Target, elongation factor Ts from Citrifermentans bemidjiense: MSITAAQVNELRKATGAGLMDCKKALTETGGDHEKAIDYLRTKGLAAASKKAGRAATEGLVGSYIHAGGKIGVLVEVNCETDFVAKNENFQGFVKDIAMHIAAASPLYVRREEVPAELIEREKAIYREKAKESGKPAAIIEKILDGQINKFFADICLLEQTYVKDPDKTIQTFLNETIASIGENMSIRRFAKFVLGEGLAKKESDFAAEVAAAVGQ

Starting binder, a nanobody (VHH): EVQLVESGGGLVQPGGSLRLSCAASGRLDDFFLVAWYRQAPGKGRELVAGIILDGFLHYADSVKGRFTISRDNAKNTLYLQMNSLRPEDTAVYYCAALDPPRRAPGRYKPSSMSYWGQGTLVTVSS

Computed backbone of the complex, before any changes:
């Protein structure tokens, strides 16, 4: 079965992978477009694993400010060299991560950063629900593990589904970018600001003044 | 307070098309999310399609390829073009919007929305 130039170009447009890698992926998958995408994603994971131990102290602080000015995100993404930090593919990745953070509202980059107190509070909630089911303690603990993993997938950036492509997580997107760029990379930290977050609404004084004015 | 007013619902045969409109009293591009939800009889509200921030589009699996969400910021109007309609698309369709959240949002659950329209009925029947 021959691989056509049209098939290669379609895969390259869909994935951003190099011409030779797209040819190999199509060859290895018998020309199946969807299987070739999966092949490239698996290859990206393996390449990222090989690079994971390299020091990555360069990078970019990326930003995204919502058009209305009410949501702002800063994110630090590291790479190995300043040369890659100036690369358009790297900078595009950083921008995409900043926008994802704005949309998906993660609380932490990775599960290892989640405070134990928060984990235990979530466990207590799920344990109480599972006790109402009447199931044996061993079954309850398995259910609890599954629920905790869902909790991490909701609040940890690397485990979130990427808002731009629901078929992959942010970790997978990072791994693919590492493979494409050829350097270790990490998402180190972020800050998200939402206008008014954490402020108590001015209440009681104004509400009391209005009530008094109305004859309360 | 932002008001959302839906229009364009009606009775249509299977395979037909409808275009829903939602007029907003405020700027649509100030919202974190503008979306269409629907509620079939006896069921909860479900997200049909949404526009997040500056243009991330989301569609429910059941409507992908058939429905197109869009907005016209100059007219402050959100649209849902519904093609190849099926009987299971029968529902009340609601326009909804979410202000930029002050706390982590609940992944676009109906309970998280800041504003709702009154709804417009779409009936797909032969």
């Amino acid at each position: 079965m021959s691989i056509t130039a049209a098939q290669v170009n379609e895969l390259r447009k869909a994935t951003g992978a190099g011409l030779m890698d797209c040819k190999k992926a199509l060859t290895e998958t018998g020309g199946d477009h969807e299987k070739a995408i999966d092949y490239l994603r698996t290859k990206g994971l393996a390449a990222a694993s090989k690079k994971a131990g390299r020091a990555a102290t360069e990078g970019l602080v990326g930003s995204y400010i919502h058009a209305g000015g009410k949501i702002g995100v800063l994110v630090e993404v590291n790479c190995e060299t300043d040369f890659v930090a100036k690369n358009e593919n790297f900078q595009g990745f950083v921008k995409d991560i900043a926008m994802h953070i704005a949309a998906a509202s993660p609380l932490y980059v990775r599960r290892e950063e989640v405070p134990a107190e928060l984990i235990e509070r979530e466990k207590a909630i799920y344990r109480e629900k599972a006790k109402e089911s009447g199931k044996p303690a061993a079954i309850i603990e398995k259910i609890l593990d599954g629920q905790i993993n869902k909790f991490f997938a909701d609040i940890c950036l690397l485990e979130q589904t990427y808002v731009k492509d629901p078929d992959k997580t942010i970790q997978t997107f990072l791994n693919e970018t590492i493979a494409s760029i050829g350097e270790n990379m990490s998402i180190r930290r972020f800050a998200k600001f939402v206008l008014g977050e954490g402020l108590a609404k001015k209440e009681s004084d104004f509400a009391a003044e209005v009530a008094a004015a109305v004859g309360q | 307070e932002v008001q959302l007013v839906e229009s364009g619902g009606g009775l249509v045969q299977p395979g037909g098309s409808l275009r829903l409109s939602c007029a907003a009293s405020g700027r649509l591009d100030d919202f974190f999310l503008v979306a269409w939800y629907r509620q079939a009889p006896g069921k909860g509200r479900e997200l049909v399609a949404g526009i997040i921030l500056d243009g991330f589009l989301h569609y429910a699996d059941s409507v992908k390829g058939r429905f197109t969400i869009s907005r016209d910021n100059a007219k402050n109007t959100l649209y849902l073009q519904m093609n190849s309609l099926r009987p299971e698309d029968t529902a009340v369709y609601y326009c909804a919007a979410l202000d930029p959240p002050r706390r982590a949002p609940g992944r676009y659950k109906p309970s998280s929305m800041s504003y709702w329209g009154q709804g417009t009925l779409v009936t797909v029947s032969s």

The site on the target combines strand residues (including Tyr64, His66, Lys70, Ile71 and Val194), helical residues (Met99, Ala102 to Ala104 and Asp154) and loops bearing Ser105, Val163 and Leu195. Much of it is nonpolar, with charged side chains scattered around it. Numbering is sequential along each chain and follows no antibody scheme.

All structures and effects on binding described here are inferred by computation, not measured. Each variant is made from the best design so far, called the reference, and compared with it.

## Variant 1: position 106

The CDR3 substitution p.Gly106Lys is expected to help. The starting nanobody cannot be placed reliably on the target, whereas this one can, with Lys106 just reaching target Asp154. A positive charge near that carboxylate, or a less flexible loop, may contribute, but so faint a contact explains little. Lys106 is carried forward.

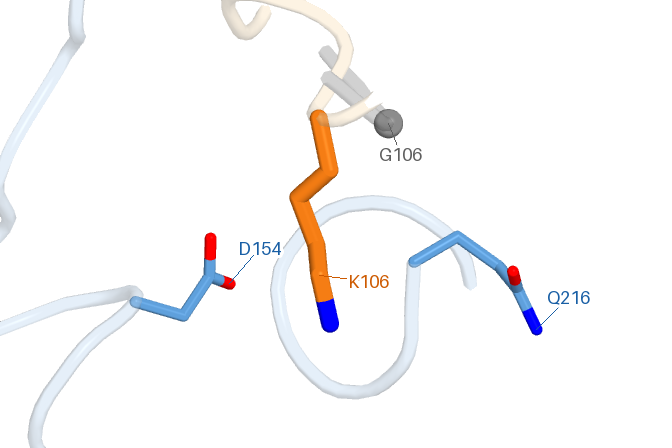
Close-up of p.Gly106Lys, with the old residue in gray, the new side chain in orange and target Asp154 and Gln216 in blue. These views use one predicted model apiece and draw its polar contacts as dashes; some don't hold up in repeat predictions, and the text doesn't count them.

## Variant 2: position 53

In CDR2, p.Leu53Phe is predicted to be very harmful. Leucine rests against target His66, Ala102 and Ala103, and with phenylalanine no dependable binding mode emerges. The rigid ring may be hard to accommodate in this background. The reference keeps leucine.

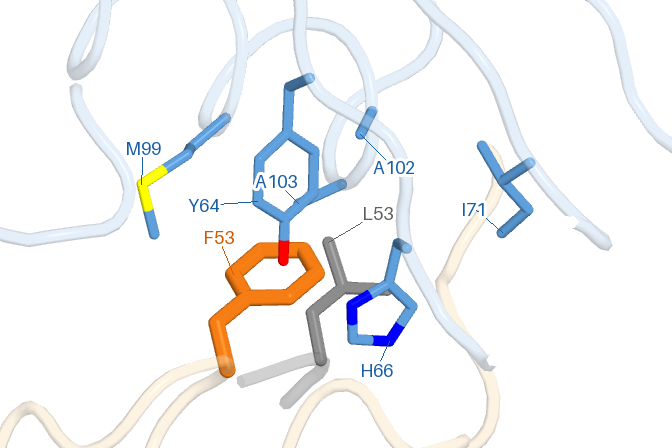
The substitution p.Leu53Phe with target Tyr64, His66, Ile71, Met99, Ala102 and Ala103.

## Variant 3: position 101

The substitution p.Pro101Ser is predicted to be harmless, but no improvement. Proline only grazes target Val194, and serine finds no lasting partner. As the binder shifts, its Asp30 gains a backbone hydrogen bond to target His66, while its Phe56 leaves target Met99 and His100. Gains and losses may cancel, and the reference stands.

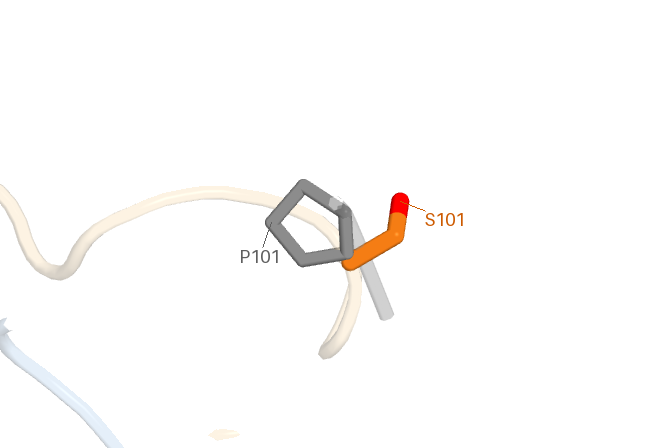
Close-up of p.Pro101Ser, with no target residue near enough to draw.

## Variant 4: positions 32 and 100

Together, p.Phe32Ile/p.Pro100Arg are expected to help. In CDR1, isoleucine covers target Ile71 and Ala103 as phenylalanine did. In CDR3, arginine gives up proline's contacts with target Lys70 and Ile71. The binder resettles, bringing its Pro101 onto target Ile71 and Ala103 and its Leu53 onto target Met99, at the cost of some other CDR2 packing. The new seating may explain the gain, though neither substitution can be credited alone. Both enter the reference.

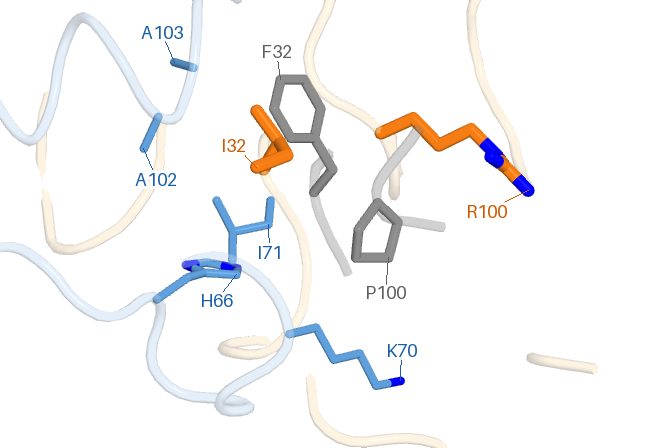
The pair p.Phe32Ile/p.Pro100Arg with target His66, Lys70, Ile71, Ala102 and Ala103.

## Variant 5: position 52

The CDR2 change p.Ile52Trp is expected to hurt. Tryptophan lies against target Ala103 and Val163, which isoleucine only brushes, but its neighbors rearrange. Binder Asp54 loses its hydrogen bond to target Tyr64 and pairs with target Lys164, and binder Phe56 leaves target Met99 and Val163. The extra bulk seems to cost more nearby than it earns locally, so Ile52 stays.

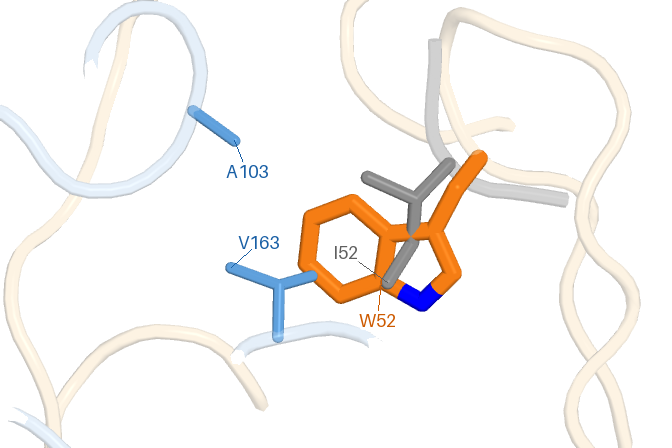
Close-up of p.Ile52Trp beside target Ala103 and Val163.

## Variant 6: positions 53 and 107

The pair p.Leu53Phe/p.Arg107Val is predicted to be roughly neutral. Phe53 keeps leucine's contacts with target Tyr64, His66, Met99 and Ala103 and adds Ala102, but binder Asp54 loses its hold on Tyr64. Val107 skims target Ala103, Ala104 and Val163, where arginine leaned on Val163.

Phenylalanine fares much better here than in variant 2. Either Val107 or the substitutions adopted in between could be responsible. The reference is unchanged.

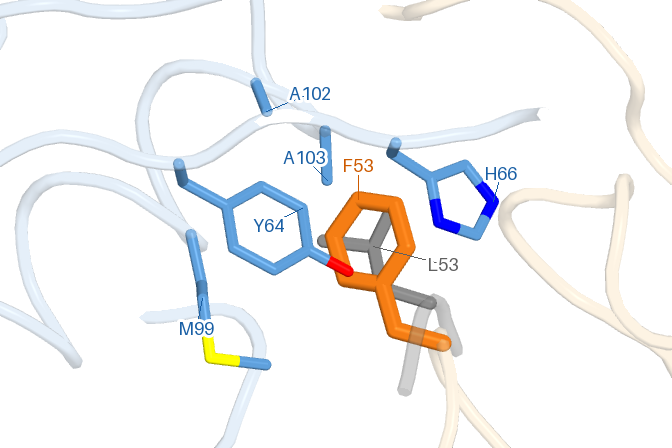
The p.Leu53Phe substitution with target Tyr64, His66, Met99, Ala102 and Ala103.

## Variant 7: position 108

Removing a hydroxyl with p.Tyr108Phe is predicted to be harmless. Tyrosine's marginal contact with target Val163 disappears, while binder Pro101 reaches target Val194 and binder Arg103 hydrogen-bonds to the backbone of target Asp154. The hydroxyl appears to do little in this pose. With no net gain, Tyr108 remains.

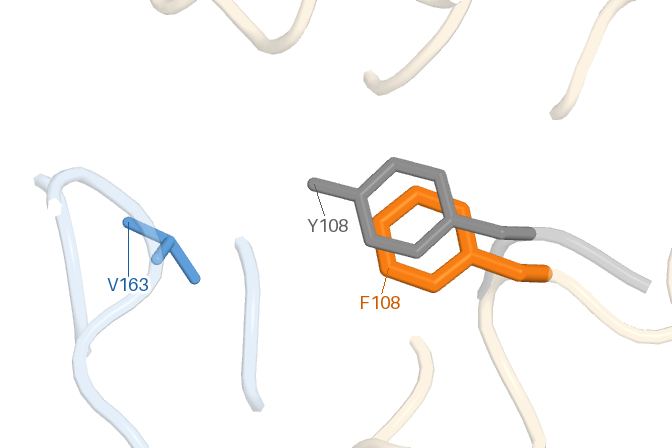
Close-up of p.Tyr108Phe with target Val163.

## Variant 8: positions 31 and 53

The combination p.Phe31Tyr/p.Leu53Trp is expected to hurt badly. In the reference, binder Phe31 makes a backbone hydrogen bond to target His66, and binder Leu53 nestles among target Tyr64, His66, Met99 and Ala103. The variant has no trustworthy placement and is dropped. Crowding by tryptophan is plausible, but its effect cannot be separated from tyrosine's.

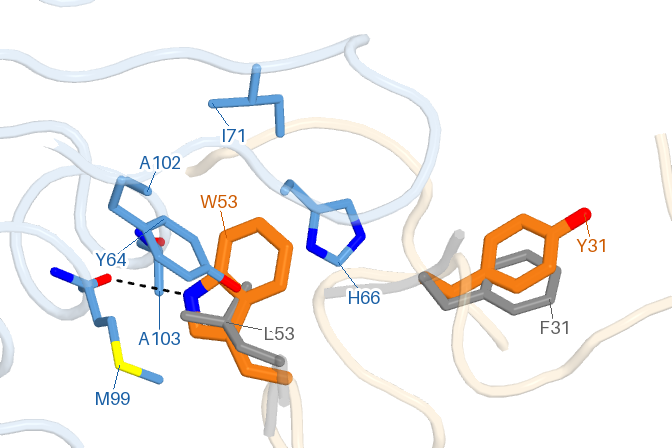
The pair p.Phe31Tyr/p.Leu53Trp with target Tyr64, His66, Ile71, Met99, Ala102 and Ala103.

## Variant 9: position 53

Shortening the side chain with p.Leu53Val is predicted to be harmful. Valine still meets target Tyr64, Met99 and Ala103 but no longer His66. Binder Asp54 also loses its hydrogen bond and packing with Tyr64, and new contacts elsewhere apparently do not compensate. Leucine, whose extra carbon may be needed to span this patch, is retained.

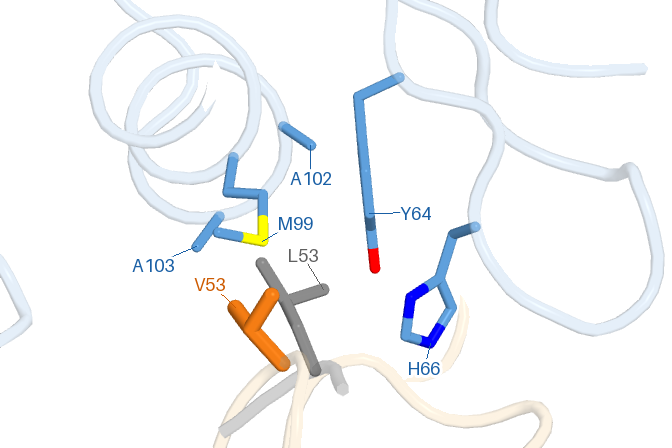
Close-up of p.Leu53Val among target Tyr64, His66, Met99, Ala102 and Ala103.

## Variant 10: positions 54 and 103

Replacing two charged residues, p.Asp54Met/p.Arg103Phe, is expected to hurt. Methionine loses aspartate's hydrogen bond to target Tyr64 and makes no stable contact. Phenylalanine preserves arginine's packing against target Ser105, Asp154 and Ile155 but cannot form its salt bridge to Asp154. Either polar loss could account for the decline, and neither substitution is kept.

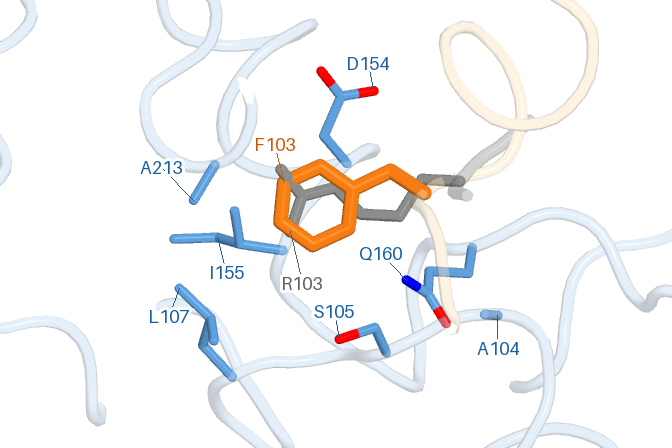
The p.Arg103Phe substitution with target residues including Ser105, Leu107, Asp154 and Ile155.

## Variant 11: positions 29 and 31

In CDR1, p.Asp29Asn/p.Phe31Leu is predicted to be harmful. Both positions keep their backbone hydrogen bonds to target His66, and residue 29 still touches target Ala67. The only loss is between binder Pro101 and target Ala103, so the contacts leave the result largely unexplained. The reference stands.

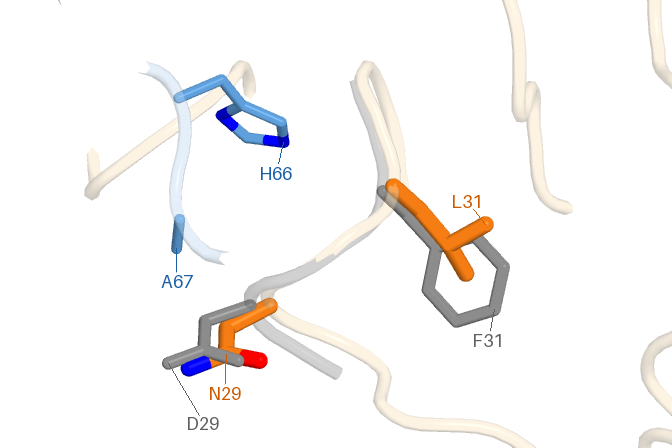
The pair p.Asp29Asn/p.Phe31Leu beside target His66 and Ala67.

## Variant 12: positions 101 and 104

The CDR3 pair p.Pro101Ile/p.Ala104Tyr is expected to hurt. Tyr104 gains packing with target Leu107 and Ile155, where alanine merely grazed Asp154. Ile101, however, trades proline's seat on target Ile71 and Ala103 for glancing contact with Val194 and Leu195. A main-chain hydrogen bond between binder Arg102 and target Ala103 also goes, suggesting a more poorly seated loop. The pair is set aside.

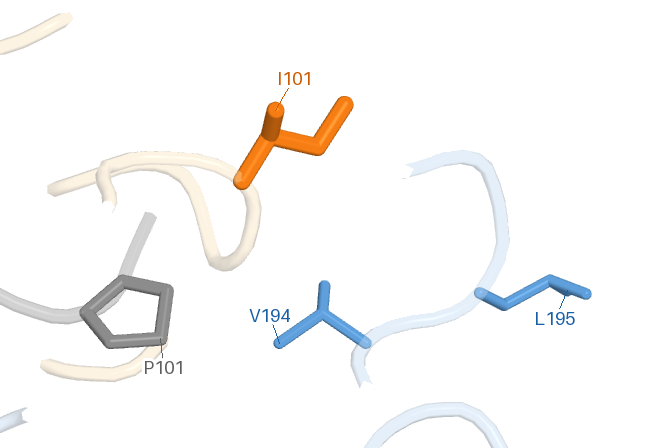
Close-up of p.Pro101Ile with target Val194 and Leu195, the old binder laid onto the new pose.

## Variant 13: position 53

On its own, p.Leu53Tyr is predicted to be very harmful. Tyrosine hydrogen-bonds to the backbone of target Met99 and His100 but abandons leucine's packing against Tyr64 and His66. Binder Asp29 also loses its backbone hydrogen bond to His66. New bonds to the helix seem a poor exchange for contact with the strand, and Leu53 stays.

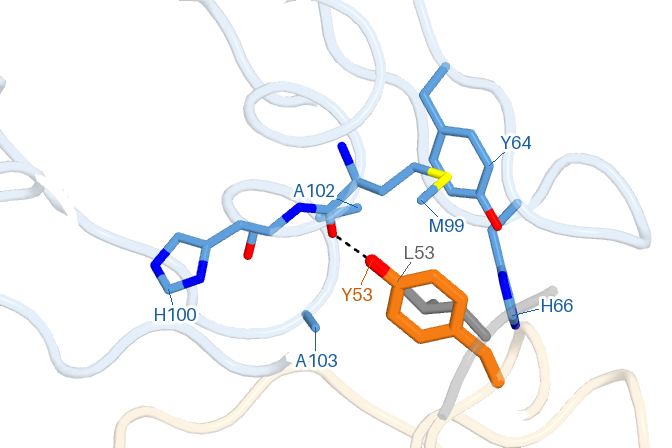
The substitution p.Leu53Tyr with target Tyr64, His66, Met99, His100, Ala102 and Ala103.

## Variant 14: position 107

Little change is expected from p.Arg107Leu. Leucine rests on target Val163 just as arginine does, which suggests that this contact relies on the side chain's carbon atoms more than its charge. The reference keeps arginine.

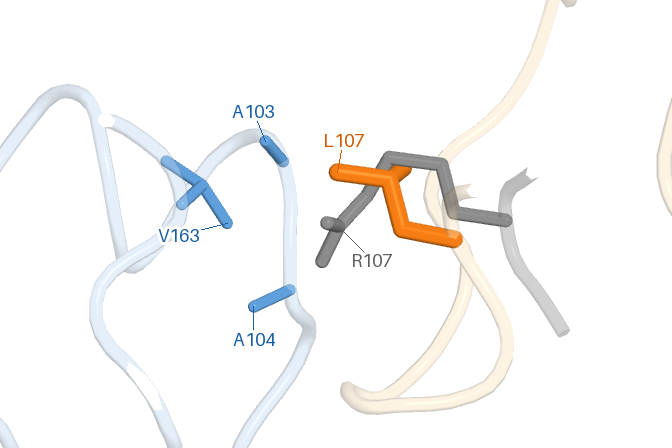
Close-up of p.Arg107Leu with target Ala103, Ala104 and Val163.

## Variant 15: positions 101 and 107

The pair p.Pro101Tyr/p.Arg107Val is expected to help greatly. Tyr101 leaves proline's partners, target Ile71 and Ala103, to lie against Val194, Leu195 and Glu197 and hydrogen-bond to the Leu195 backbone. Val107 keeps the contact with target Val163 and adds Ala103. The pose shifts, with binder Leu53 gaining target Ala102 and binder Phe56 leaving target Met99 and Val163.

Tyrosine offers both a broad ring and a distant hydroxyl, which serine and isoleucine could not. It is never tested without Val107, however, so the credit belongs to the pair. Both are carried forward.

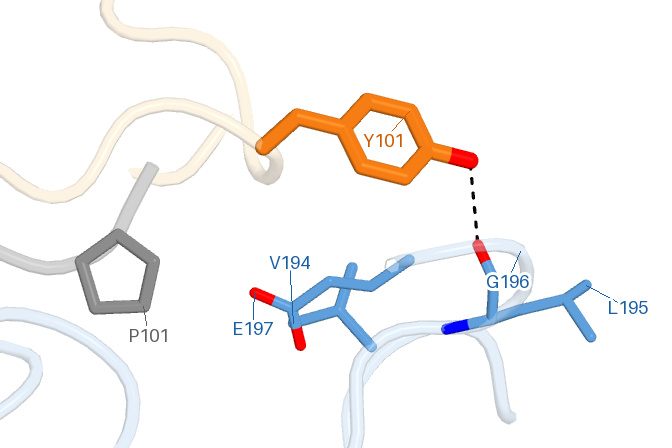
Close-up of p.Pro101Tyr with target Val194, Leu195, Gly196 and Glu197, the old binder laid onto the new pose.

## What this target wants

The best design is variant 15, which carries p.Phe32Ile/p.Pro100Arg/p.Pro101Tyr/p.Gly106Lys/p.Arg107Val. It has a confidently modelled interface and is predicted to be far better than the start.

Final sequence: EVQLVESGGGLVQPGGSLRLSCAASGRLDDFILVAWYRQAPGKGRELVAGIILDGFLHYADSVKGRFTISRDNAKNTLYLQMNSLRPEDTAVYYCAALDRYRRAPKVYKPSSMSYWGQGTLVTVSS

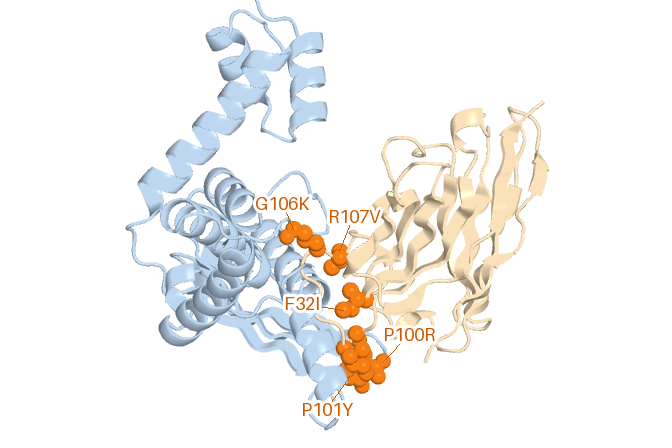
The whole final complex, with the target in pale blue, the binder in pale orange and side chains that differ from the start as orange spheres.

The predictions favor aliphatic side chains around target Ala103, supplied by binder Ile32, Ile52, Leu53 and Val107. Position 53 is demanding, and no replacement tried improves on leucine. Position 107 is more tolerant.

Around this core they favor polar anchors. Binder Asp29 and Phe31 make backbone hydrogen bonds to target His66, binder Asp54 bonds to target Tyr64 and His66, and binder Lys106 forms a salt bridge with target Asp154. Alongside Val107, they favor a tyrosine at binder position 101 that reaches the target's Leu195 loop. Not every contact is ideal, since binder Arg27 and Arg100 sit near the like charge of target Lys70.

The predictions argue against aromatic residues or valine at binder position 53, tryptophan at 52, and nonpolar replacement of Asp54 and Arg103 together. They also disfavor the pairs p.Asp29Asn/p.Phe31Leu and p.Pro101Ile/p.Ala104Tyr. A side chain's new contacts should always be weighed against those its neighbors lose.